Biochemist: A methionine in one target loop sits among several nanobody side chains. The target is the ferrous iron transporter FeoA-like domain-containing protein from a Planctomycetaceae bacterium.

Its sequence is MPVSDQLKPEDNIMPAPLSTFRSGQVVCESLTGEGPEVVRLKRMGICSGRRIDVIQTGDPMILGVVGTRLGISRKLASRVLVSLAETTATDPPPQ

The starting nanobody is QVQLQESGGGLVQPGGSLRLSCAASGFTISDNFMNWVRQAPGEGREWVSSIFGEEGLTYYADSVKGRFTIARDNVKNTLYLLMDSLKSDDTAVYYCARIPVDADNTRGRVKSWGQGTQVTVSS

The predicted pose of the binder on its target:
Amino acid sequence: MPVSDQLKPEDNIMPAPLSTFRSGQVVCESLTGEGPEVVRLKRMGICSGRRIDVIQTGDPMILGVVGTRLGISRKLASRVLVSLAETTATDPPPQ
Amino acid sequence: QVQLQESGGGLVQPGGSLRLSCAASGFTISDNFMNWVRQAPGEGREWVSSIFGEEGLTYYADSVKGRFTIARDNVKNTLYLLMDSLKSDDTAVYYCARIPVDADNTRGRVKSWGQGTQVTVSS
């Protein structure tokens, strides 16, 4: 399958730290690290599978989670690995 | 001018270990969200592990947690994946992938891929 001259560096979307997103809907894929920061994230409703709205980037970030707005530090947001909730912006155009 | 070159793949028996390297040029790996991604024959691409930020926060897919370790050497500008306890399911081409952390990449989009290095786990 892979041939040295046929790498396909497409616009693939990977999970990325929540802190790197400016806006839009994402889904929590995992939390990194252990201890009270992870427990706090879970108590705020941030867990695997959770849809999160990134309302405002910055430090703090403003998120929408289960209809509630939350402010979290950029450092804490970096522990949350997310993927885009929908692929419309990254999908190829209809043919 | 951005280049990523993987190496260190090979044939190994189940339970064995390998260390993959990804030499980077044209950018500083500590300033980017750096990733290992693999693609098994006939499968889509699967995210494996990432390292991010000045603190070097590390992330792992559930399928590799406890067995794989991502690391980086900022002096050599090189990303590593230390793979232990390898299983046949780990057979894949492993790619190094760069995601810039800037205003223009708000969607986790990979901007640079390496050529890949083949890892084969077979008895």

How do they meet?

Structural biologist: Numbering sequentially along each chain, that is target Met14, against binder Val37, Ile99, Val110 and Trp113. The binder's CDR3 loop pairs backbones with target Asn12 and Met14, while CDR2 reaches target Pro17, Thr32, Ser78 and Leu81. All structures and outcomes here are computed, with nothing measured.

Biochemist: What does Arg107→Asn/Arg109→Tyr do in the binder's CDR3?

Structural biologist: Arg107 rests against target Leu84, and Arg109 against target Ile13. The design ranks about level, so the start remains the working design. In a shifted pose, Asn107 only grazes target Phe21 and Leu84, and Tyr109 target Pro9 and Asn12. Neither arginine seems essential.

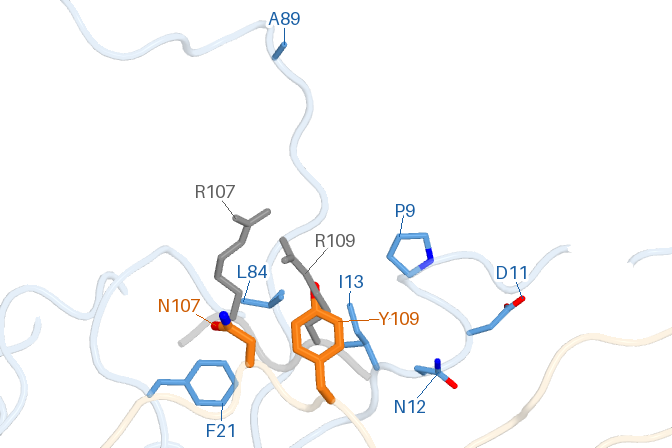
Arg107→Asn/Arg109→Tyr, with old side chains gray, new ones orange, and target residues including Asn12, Ile13, Phe21 and Leu84 blue. Here and below, any dashes link polar atoms that lie close in one sampled model; the text goes by what most predictions agree on, which may be fewer bonds.

Biochemist: And Arg107→Pro/Arg109→Thr?

Structural biologist: The same arginines, on target Leu84 and Ile13, are replaced. This ranks better and becomes the working design. The binder moves, setting Pro107 against target Thr20 and Phe21, while Thr109 makes only glancing contacts and Trp113 leaves target Met14. Proline may stiffen the loop while offering a nonpolar ring, though either substitution could be responsible.

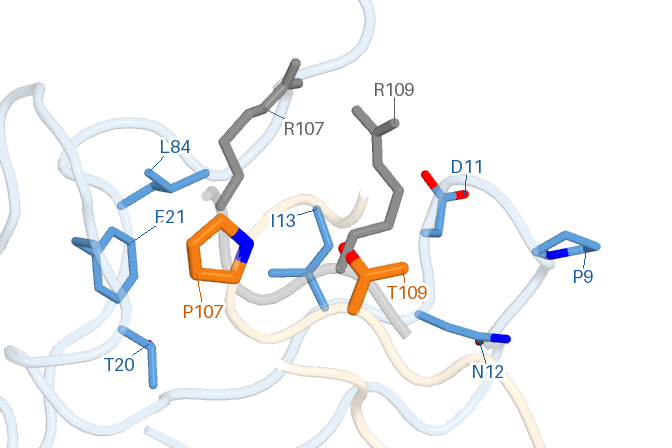
Arg107→Pro/Arg109→Thr beside target Ile13, Thr20, Phe21 and Leu84.

Biochemist: What about Leu57→Ile/Ala103→Gly?

Structural biologist: Leu57 in CDR2 touches target Thr32 and Ser78, and Ala103 in CDR3 brushes target Arg22. The pair is predicted to be harmless, but is not kept. Ile57 retains target Ser78 and Gly103 has no stable partner, so the lost contacts probably matter little.

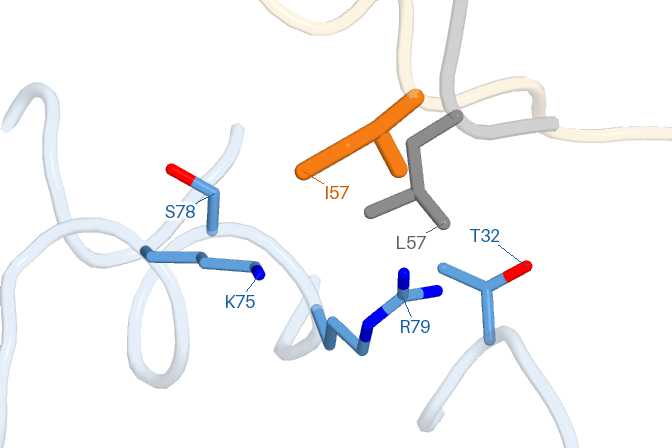
Leu57→Ile near target Thr32, Lys75, Ser78 and Arg79.

Biochemist: How does Gly108→Met/Val110→Tyr fare?

Structural biologist: These CDR3 residues hydrogen-bond backbone to backbone with target Met14 and Asn12, respectively. The design ranks far worse and is dropped. The binder cannot be placed reliably, so I can only suggest that bulky side chains obstruct the pairing.

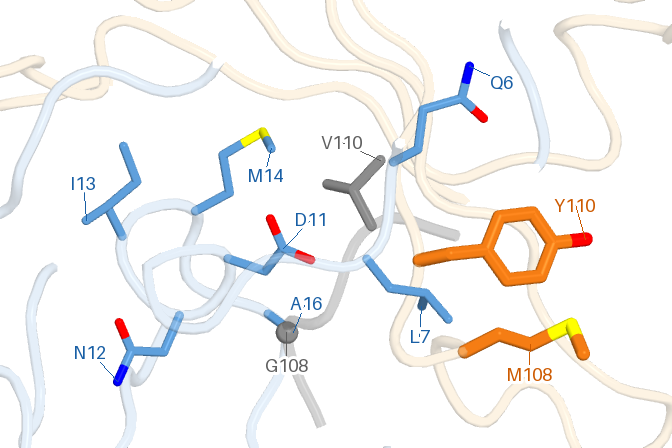
Gly108→Met/Val110→Tyr beside target Asn12, Ile13 and Met14.

Biochemist: And Leu57→Thr/Tyr59→Leu in CDR2?

Structural biologist: Leu57 meets target Thr32 and Ser78. Tyr59 lies against target Thr32 and Leu81 and hydrogen-bonds to the backbone of target Ser78. The change is expected to hurt badly. Leu59 keeps the packing but lacks the hydroxyl for that bond, and Thr57 only skims target Thr32. The binder shifts, and its Thr58 loses a backbone hydrogen bond to target Thr32. The lost bonds may have held CDR2 in place.

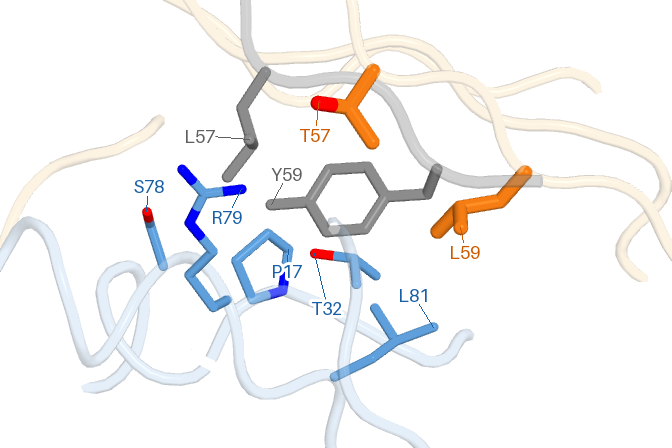
Leu57→Thr/Tyr59→Leu with target Thr32, Ser78 and Leu81.

Biochemist: What happens with Gly108→Ala/Thr109→Tyr?

Structural biologist: Gly108 pairs with target Met14, while Thr109 brushes target Pro9, Asn12 and Ile13. This ranks worse. Yet Ala108 keeps the backbone bond and reaches target Leu84, Tyr109 lies against target Asn12 and Ile13, and framework Arg45 engages target Asp11. The contacts don't explain the decline.

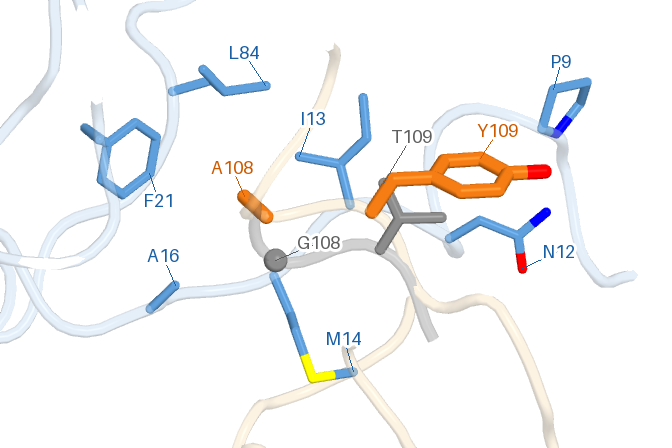
Gly108→Ala/Thr109→Tyr near target Asn12, Ile13, Met14 and Leu84.

Biochemist: And two lysines, Tyr59→Lys/Pro107→Lys?

Structural biologist: Tyr59 spans target Thr32, Ser78 and Leu81, and Pro107 sits on target Thr20 and Phe21. The pair is predicted to be very harmful. No dependable arrangement emerges, perhaps because charges suit these partly nonpolar patches poorly.

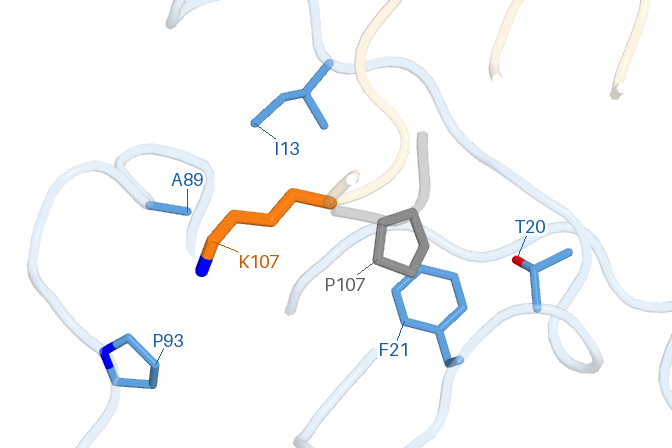
Pro107→Lys, overlaid on the earlier pose, near target Thr20 and Phe21.

Biochemist: What about Ala103→Tyr/Pro107→Tyr?

Structural biologist: Ala103 grazes target Arg22, and Pro107 contacts target Thr20 and Phe21. These substitutions are expected to hurt. Tyr103 still hardly reaches target Arg22. Tyr107 keeps target Phe21, trading Thr20 for Leu84 and a hydrogen bond to the Ser23 backbone. Proline's compact rigidity may be worth more than those additions.

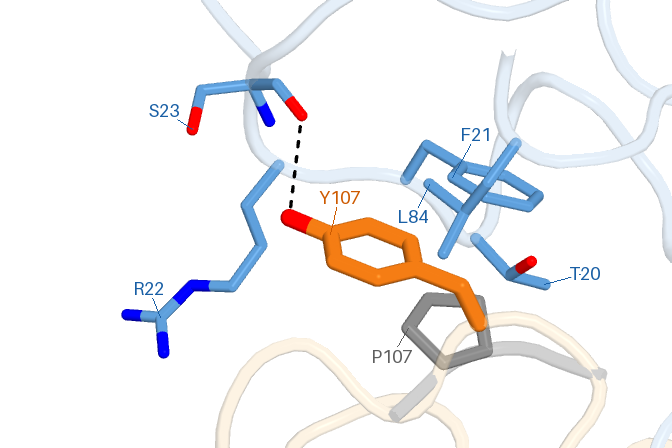
Pro107→Tyr among target Thr20, Phe21, Ser23 and Leu84.

Biochemist: How does Tyr59→Thr/Ala103→Gln compare?

Structural biologist: Tyr59 bonds to target Ser78, and Ala103 lies at the edge of target Arg22. The design ranks far worse. Thr59 still touches target Thr32 and Leu81, but the pose moves and CDR2 loses its hydrogen bonds to target Ser78 and Thr32. Target Arg22 gains a bond to the Gln103 backbone and a salt bridge with binder Asp104, which apparently cannot compensate.

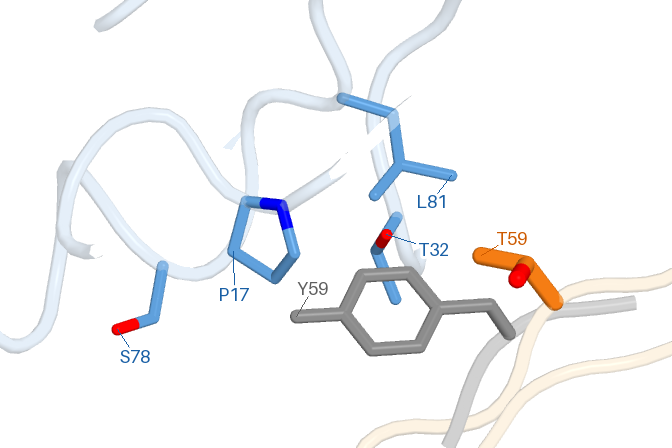
Tyr59→Thr with target Pro17, Thr32, Ser78 and Leu81.

Biochemist: And Asn35→Asp/Phe52→Glu?

Structural biologist: Asn35 in CDR1 has no consistent target contact, while Phe52 in CDR2 covers target Pro17 and Thr20. The prediction is strongly harmful, and the binder's placement is uncertain. Burying a carboxylate against proline is probably costly, though the aspartate may contribute.

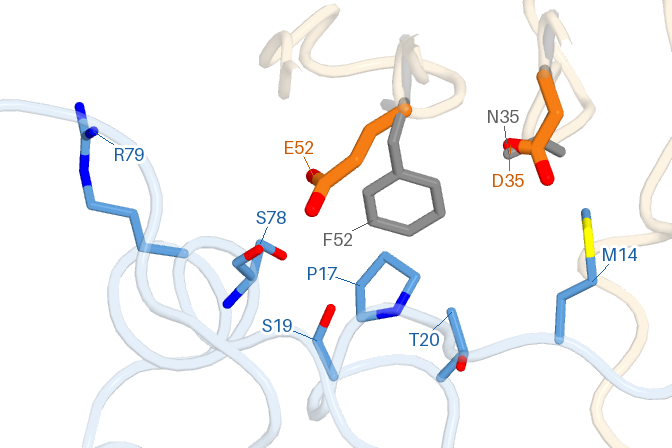
Asn35→Asp/Phe52→Glu, overlaid on the earlier pose, near target Met14, Pro17 and Thr20.

Biochemist: What does Phe52→Lys/Gly108→His do?

Structural biologist: It replaces the ring on target Pro17 and Thr20 and the glycine paired with target Met14. It too ranks far worse, leaving no trustworthy structure. Charge at the first position or crowding at the second could be the cause.

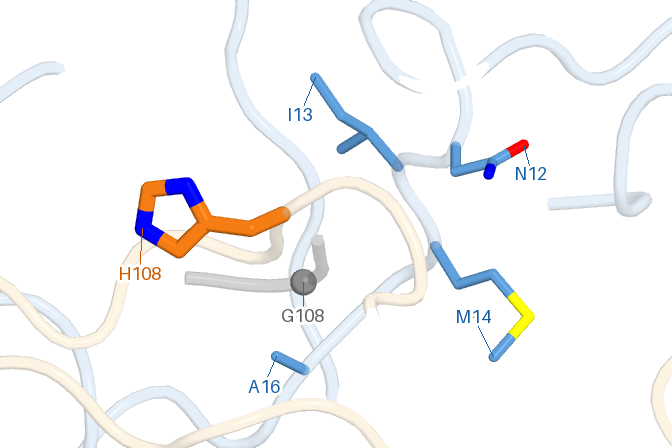
Gly108→His, overlaid on the earlier pose, beside target Ile13, Met14 and Ala16.

Biochemist: And Phe52→Leu/Tyr59→Arg?

Structural biologist: Phe52 meets target Pro17 and Thr20, and Tyr59 meets target Thr32, Ser78 and Leu81. Replacing both is expected to hurt greatly. In an altered pose, Leu52 keeps only target Pro17 and Arg59 only target Leu81. Framework Val37 and Trp47 lose target Met14 and Leu81, respectively, suggesting that the disturbance spreads beyond CDR2.

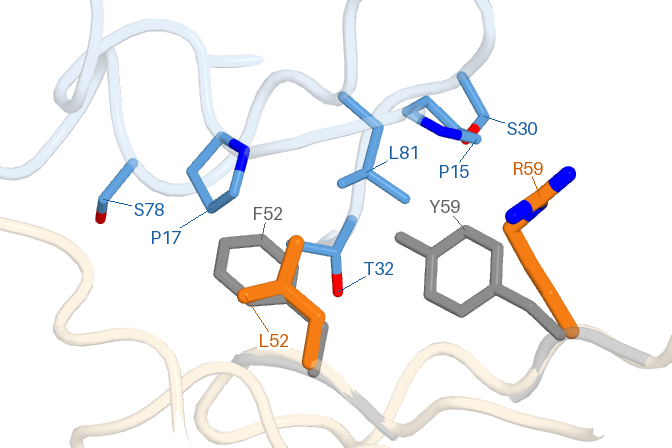
Phe52→Leu/Tyr59→Arg near target Pro17, Ser78 and Leu81, with the old binder overlaid on the new pose.

Biochemist: What about Thr58→Ser/Pro107→Leu?

Structural biologist: Thr58's backbone bonds to target Thr32, and Pro107 rests on target Thr20 and Phe21. This design ranks worse. Leu107 keeps both partners, but the binder shifts and Ser58 merely brushes target Thr32. Both new residues are more flexible, which might loosen the loops.

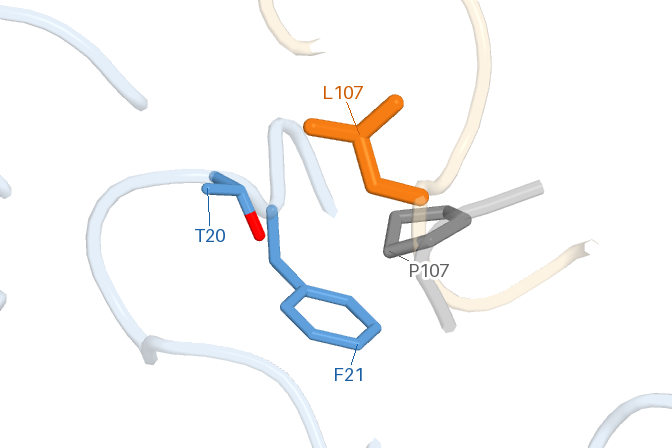
Pro107→Leu beside target Thr20 and Phe21.

Biochemist: How does Phe33→Leu/Tyr59→Ser fare?

Structural biologist: Phe33 in CDR1 lies along target Pro15, Ala16 and Pro17, and Tyr59 bonds to target Ser78. The pair is predicted to be very harmful. Leu33 retains target Ala16 and Pro17, and Ser59 target Thr32 and Leu81. The pose changes, and CDR2 again loses its bonds to target Ser78 and Thr32, which casts suspicion on the tyrosine substitution.

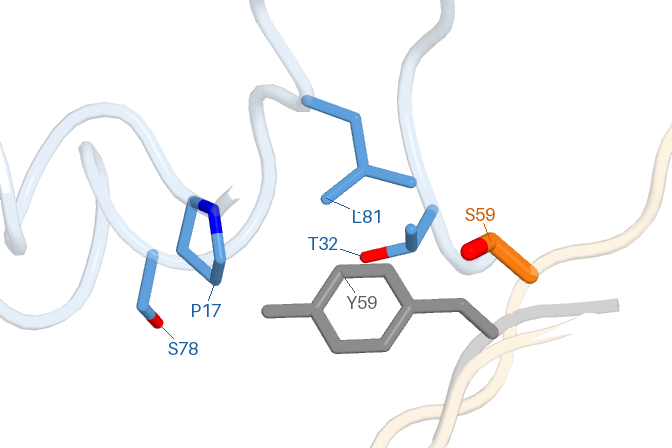
Tyr59→Ser with target Pro17, Thr32, Ser78 and Leu81.

Biochemist: And Phe52→Val/Gly108→Tyr?

Structural biologist: Phe52 covers target Pro17 and Thr20, while Gly108 pairs with target Met14. The result ranks far worse. Val52 ends up on target Leu81, and Tyr108 pairs its backbone with target Leu7, while also touching Pro9 and Met14 there. The large ring seems to force a different alignment with the target loop.

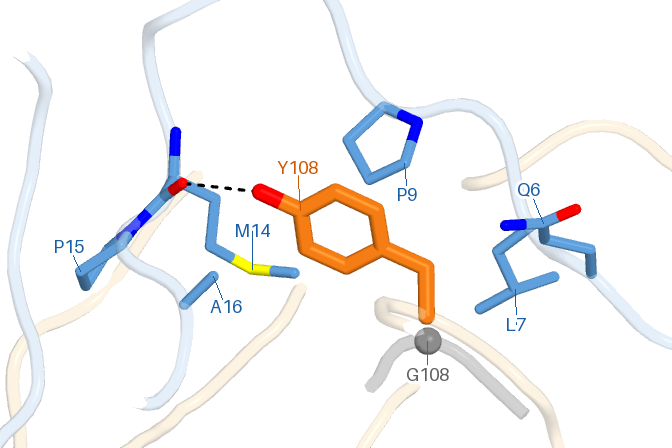
Gly108→Tyr near target Leu7, Pro9 and Met14, with the old binder overlaid on the new pose.

Biochemist: What happens with Phe52→Ile/Thr109→Val?

Structural biologist: Phe52 contacts target Pro17 and Thr20, and Thr109 skims target Pro9, Asn12 and Ile13. The pair is expected to help and joins Pro107 in the working design. Ile52 keeps only target Pro17, and Val109 makes faint contacts. As the binder resettles, its Arg45 engages target Asp11 and its Tyr59 reaches target Ser30, though its Phe33 and Leu57 lose target Ala16 and Ser78. The gain may come from that repositioning, and neither substitution can be credited alone.

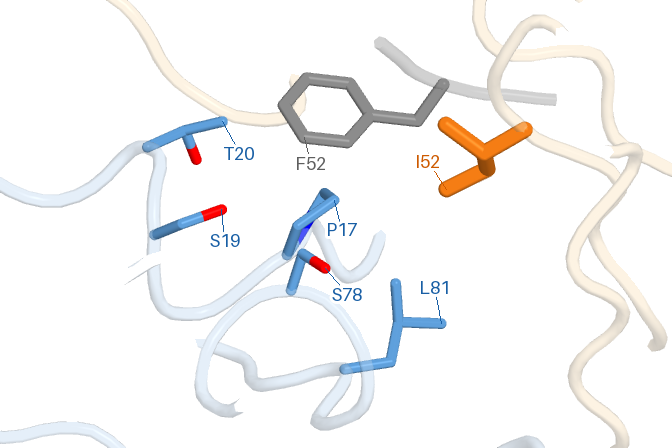
Phe52→Ile near target Pro17, Thr20 and Ser78.

Biochemist: What about Tyr59→Leu/Val110→Asn?

Structural biologist: Tyr59 now touches target Ser30, Thr32, Arg79 and Leu81 and bonds to Ser78, while Val110 holds target Asn12 through packing and backbone bonds. This ranks far worse and is discarded. No reliable complex is predicted. That fits the other tyrosine replacements, although Asn110 may share the blame.

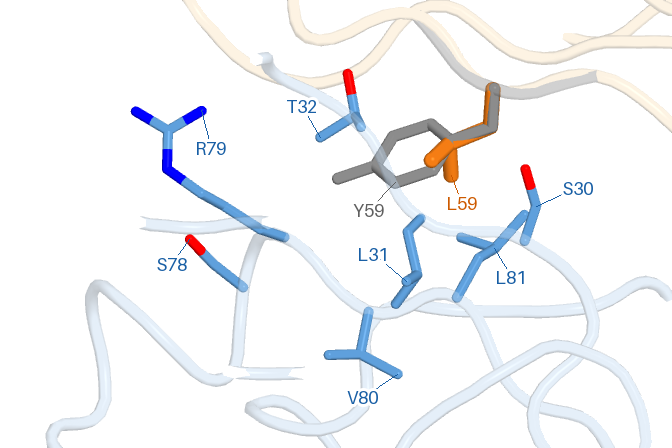
Tyr59→Leu, overlaid on the earlier pose, near target Thr32, Ser78 and Leu81.

Biochemist: And Phe33→Leu/Ile52→Phe?

Structural biologist: Phe33 now touches target Pro17 and Thr20, and Ile52 just target Pro17. The change is predicted to be helpful, and both substitutions are kept. Leu33 meets target Ala16 and Pro17, and the restored Phe52 spans target Pro17, Thr20 and Ser78. Binder Tyr59 exchanges target Ser30 and Arg79 for Pro17. The smaller leucine may let the aromatic rings settle around that proline.

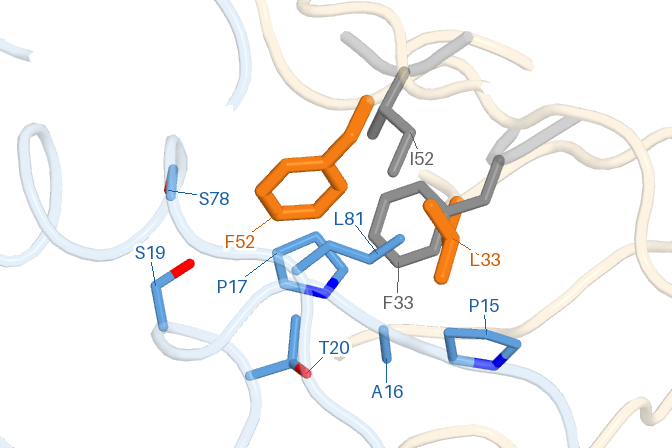
Phe33→Leu/Ile52→Phe with target Ala16, Pro17, Thr20 and Ser78.

Biochemist: Which design is best overall?

Structural biologist: That one, which ranks far better than the start and differs from it by Phe33→Leu/Arg107→Pro/Arg109→Val. Its interface is predicted with confidence.

Its sequence is QVQLQESGGGLVQPGGSLRLSCAASGFTISDNLMNWVRQAPGEGREWVSSIFGEEGLTYYADSVKGRFTIARDNVKNTLYLLMDSLKSDDTAVYYCARIPVDADNTPGVVKSWGQGTQVTVSS

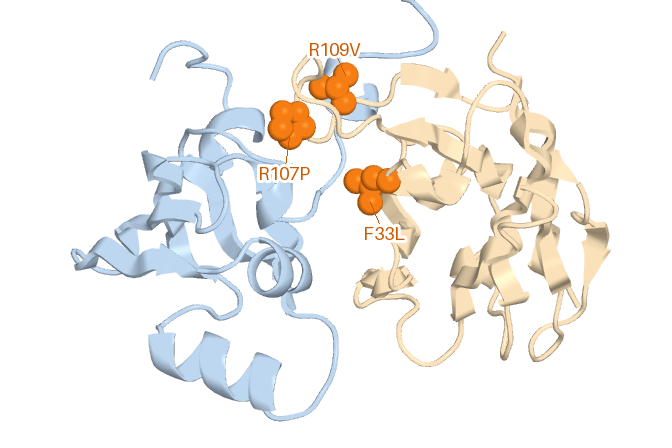
The whole final complex, with the target pale blue, the binder pale orange and side chains that differ from the start as orange spheres.

Biochemist: So what does this target want from a binder?

Structural biologist: The predictions favor tyrosine at binder position 59, with its ring on target Pro17, Thr32 and Leu81 and its hydroxyl bonded to the Ser78 backbone. Every design replacing it ranks far worse, though each carries a second substitution. They also favor nonpolar cover for target Pro17, best supplied here by binder Leu33 with Phe52. Isoleucine can serve at 52, whereas designs with a charge there fare badly. Binder Thr58 adds a backbone bond to target Thr32.

In CDR3, they favor Gly108 and Val110 pairing backbones with target Met14 and Asn12, a compact Pro107 on target Thr20 and Phe21, and a small branched residue at 109. Hydrophobic binder residues Val37, Trp47, Ile99 and Trp113 surround target Met14, and binder Glu55 forms a salt bridge with target Lys75, although no substitution tests those positions.

The predictions argue against enlarging Gly108, replacing Pro107 with something bulky, or giving up CDR2's hydrogen bonds for extra contacts at the rim.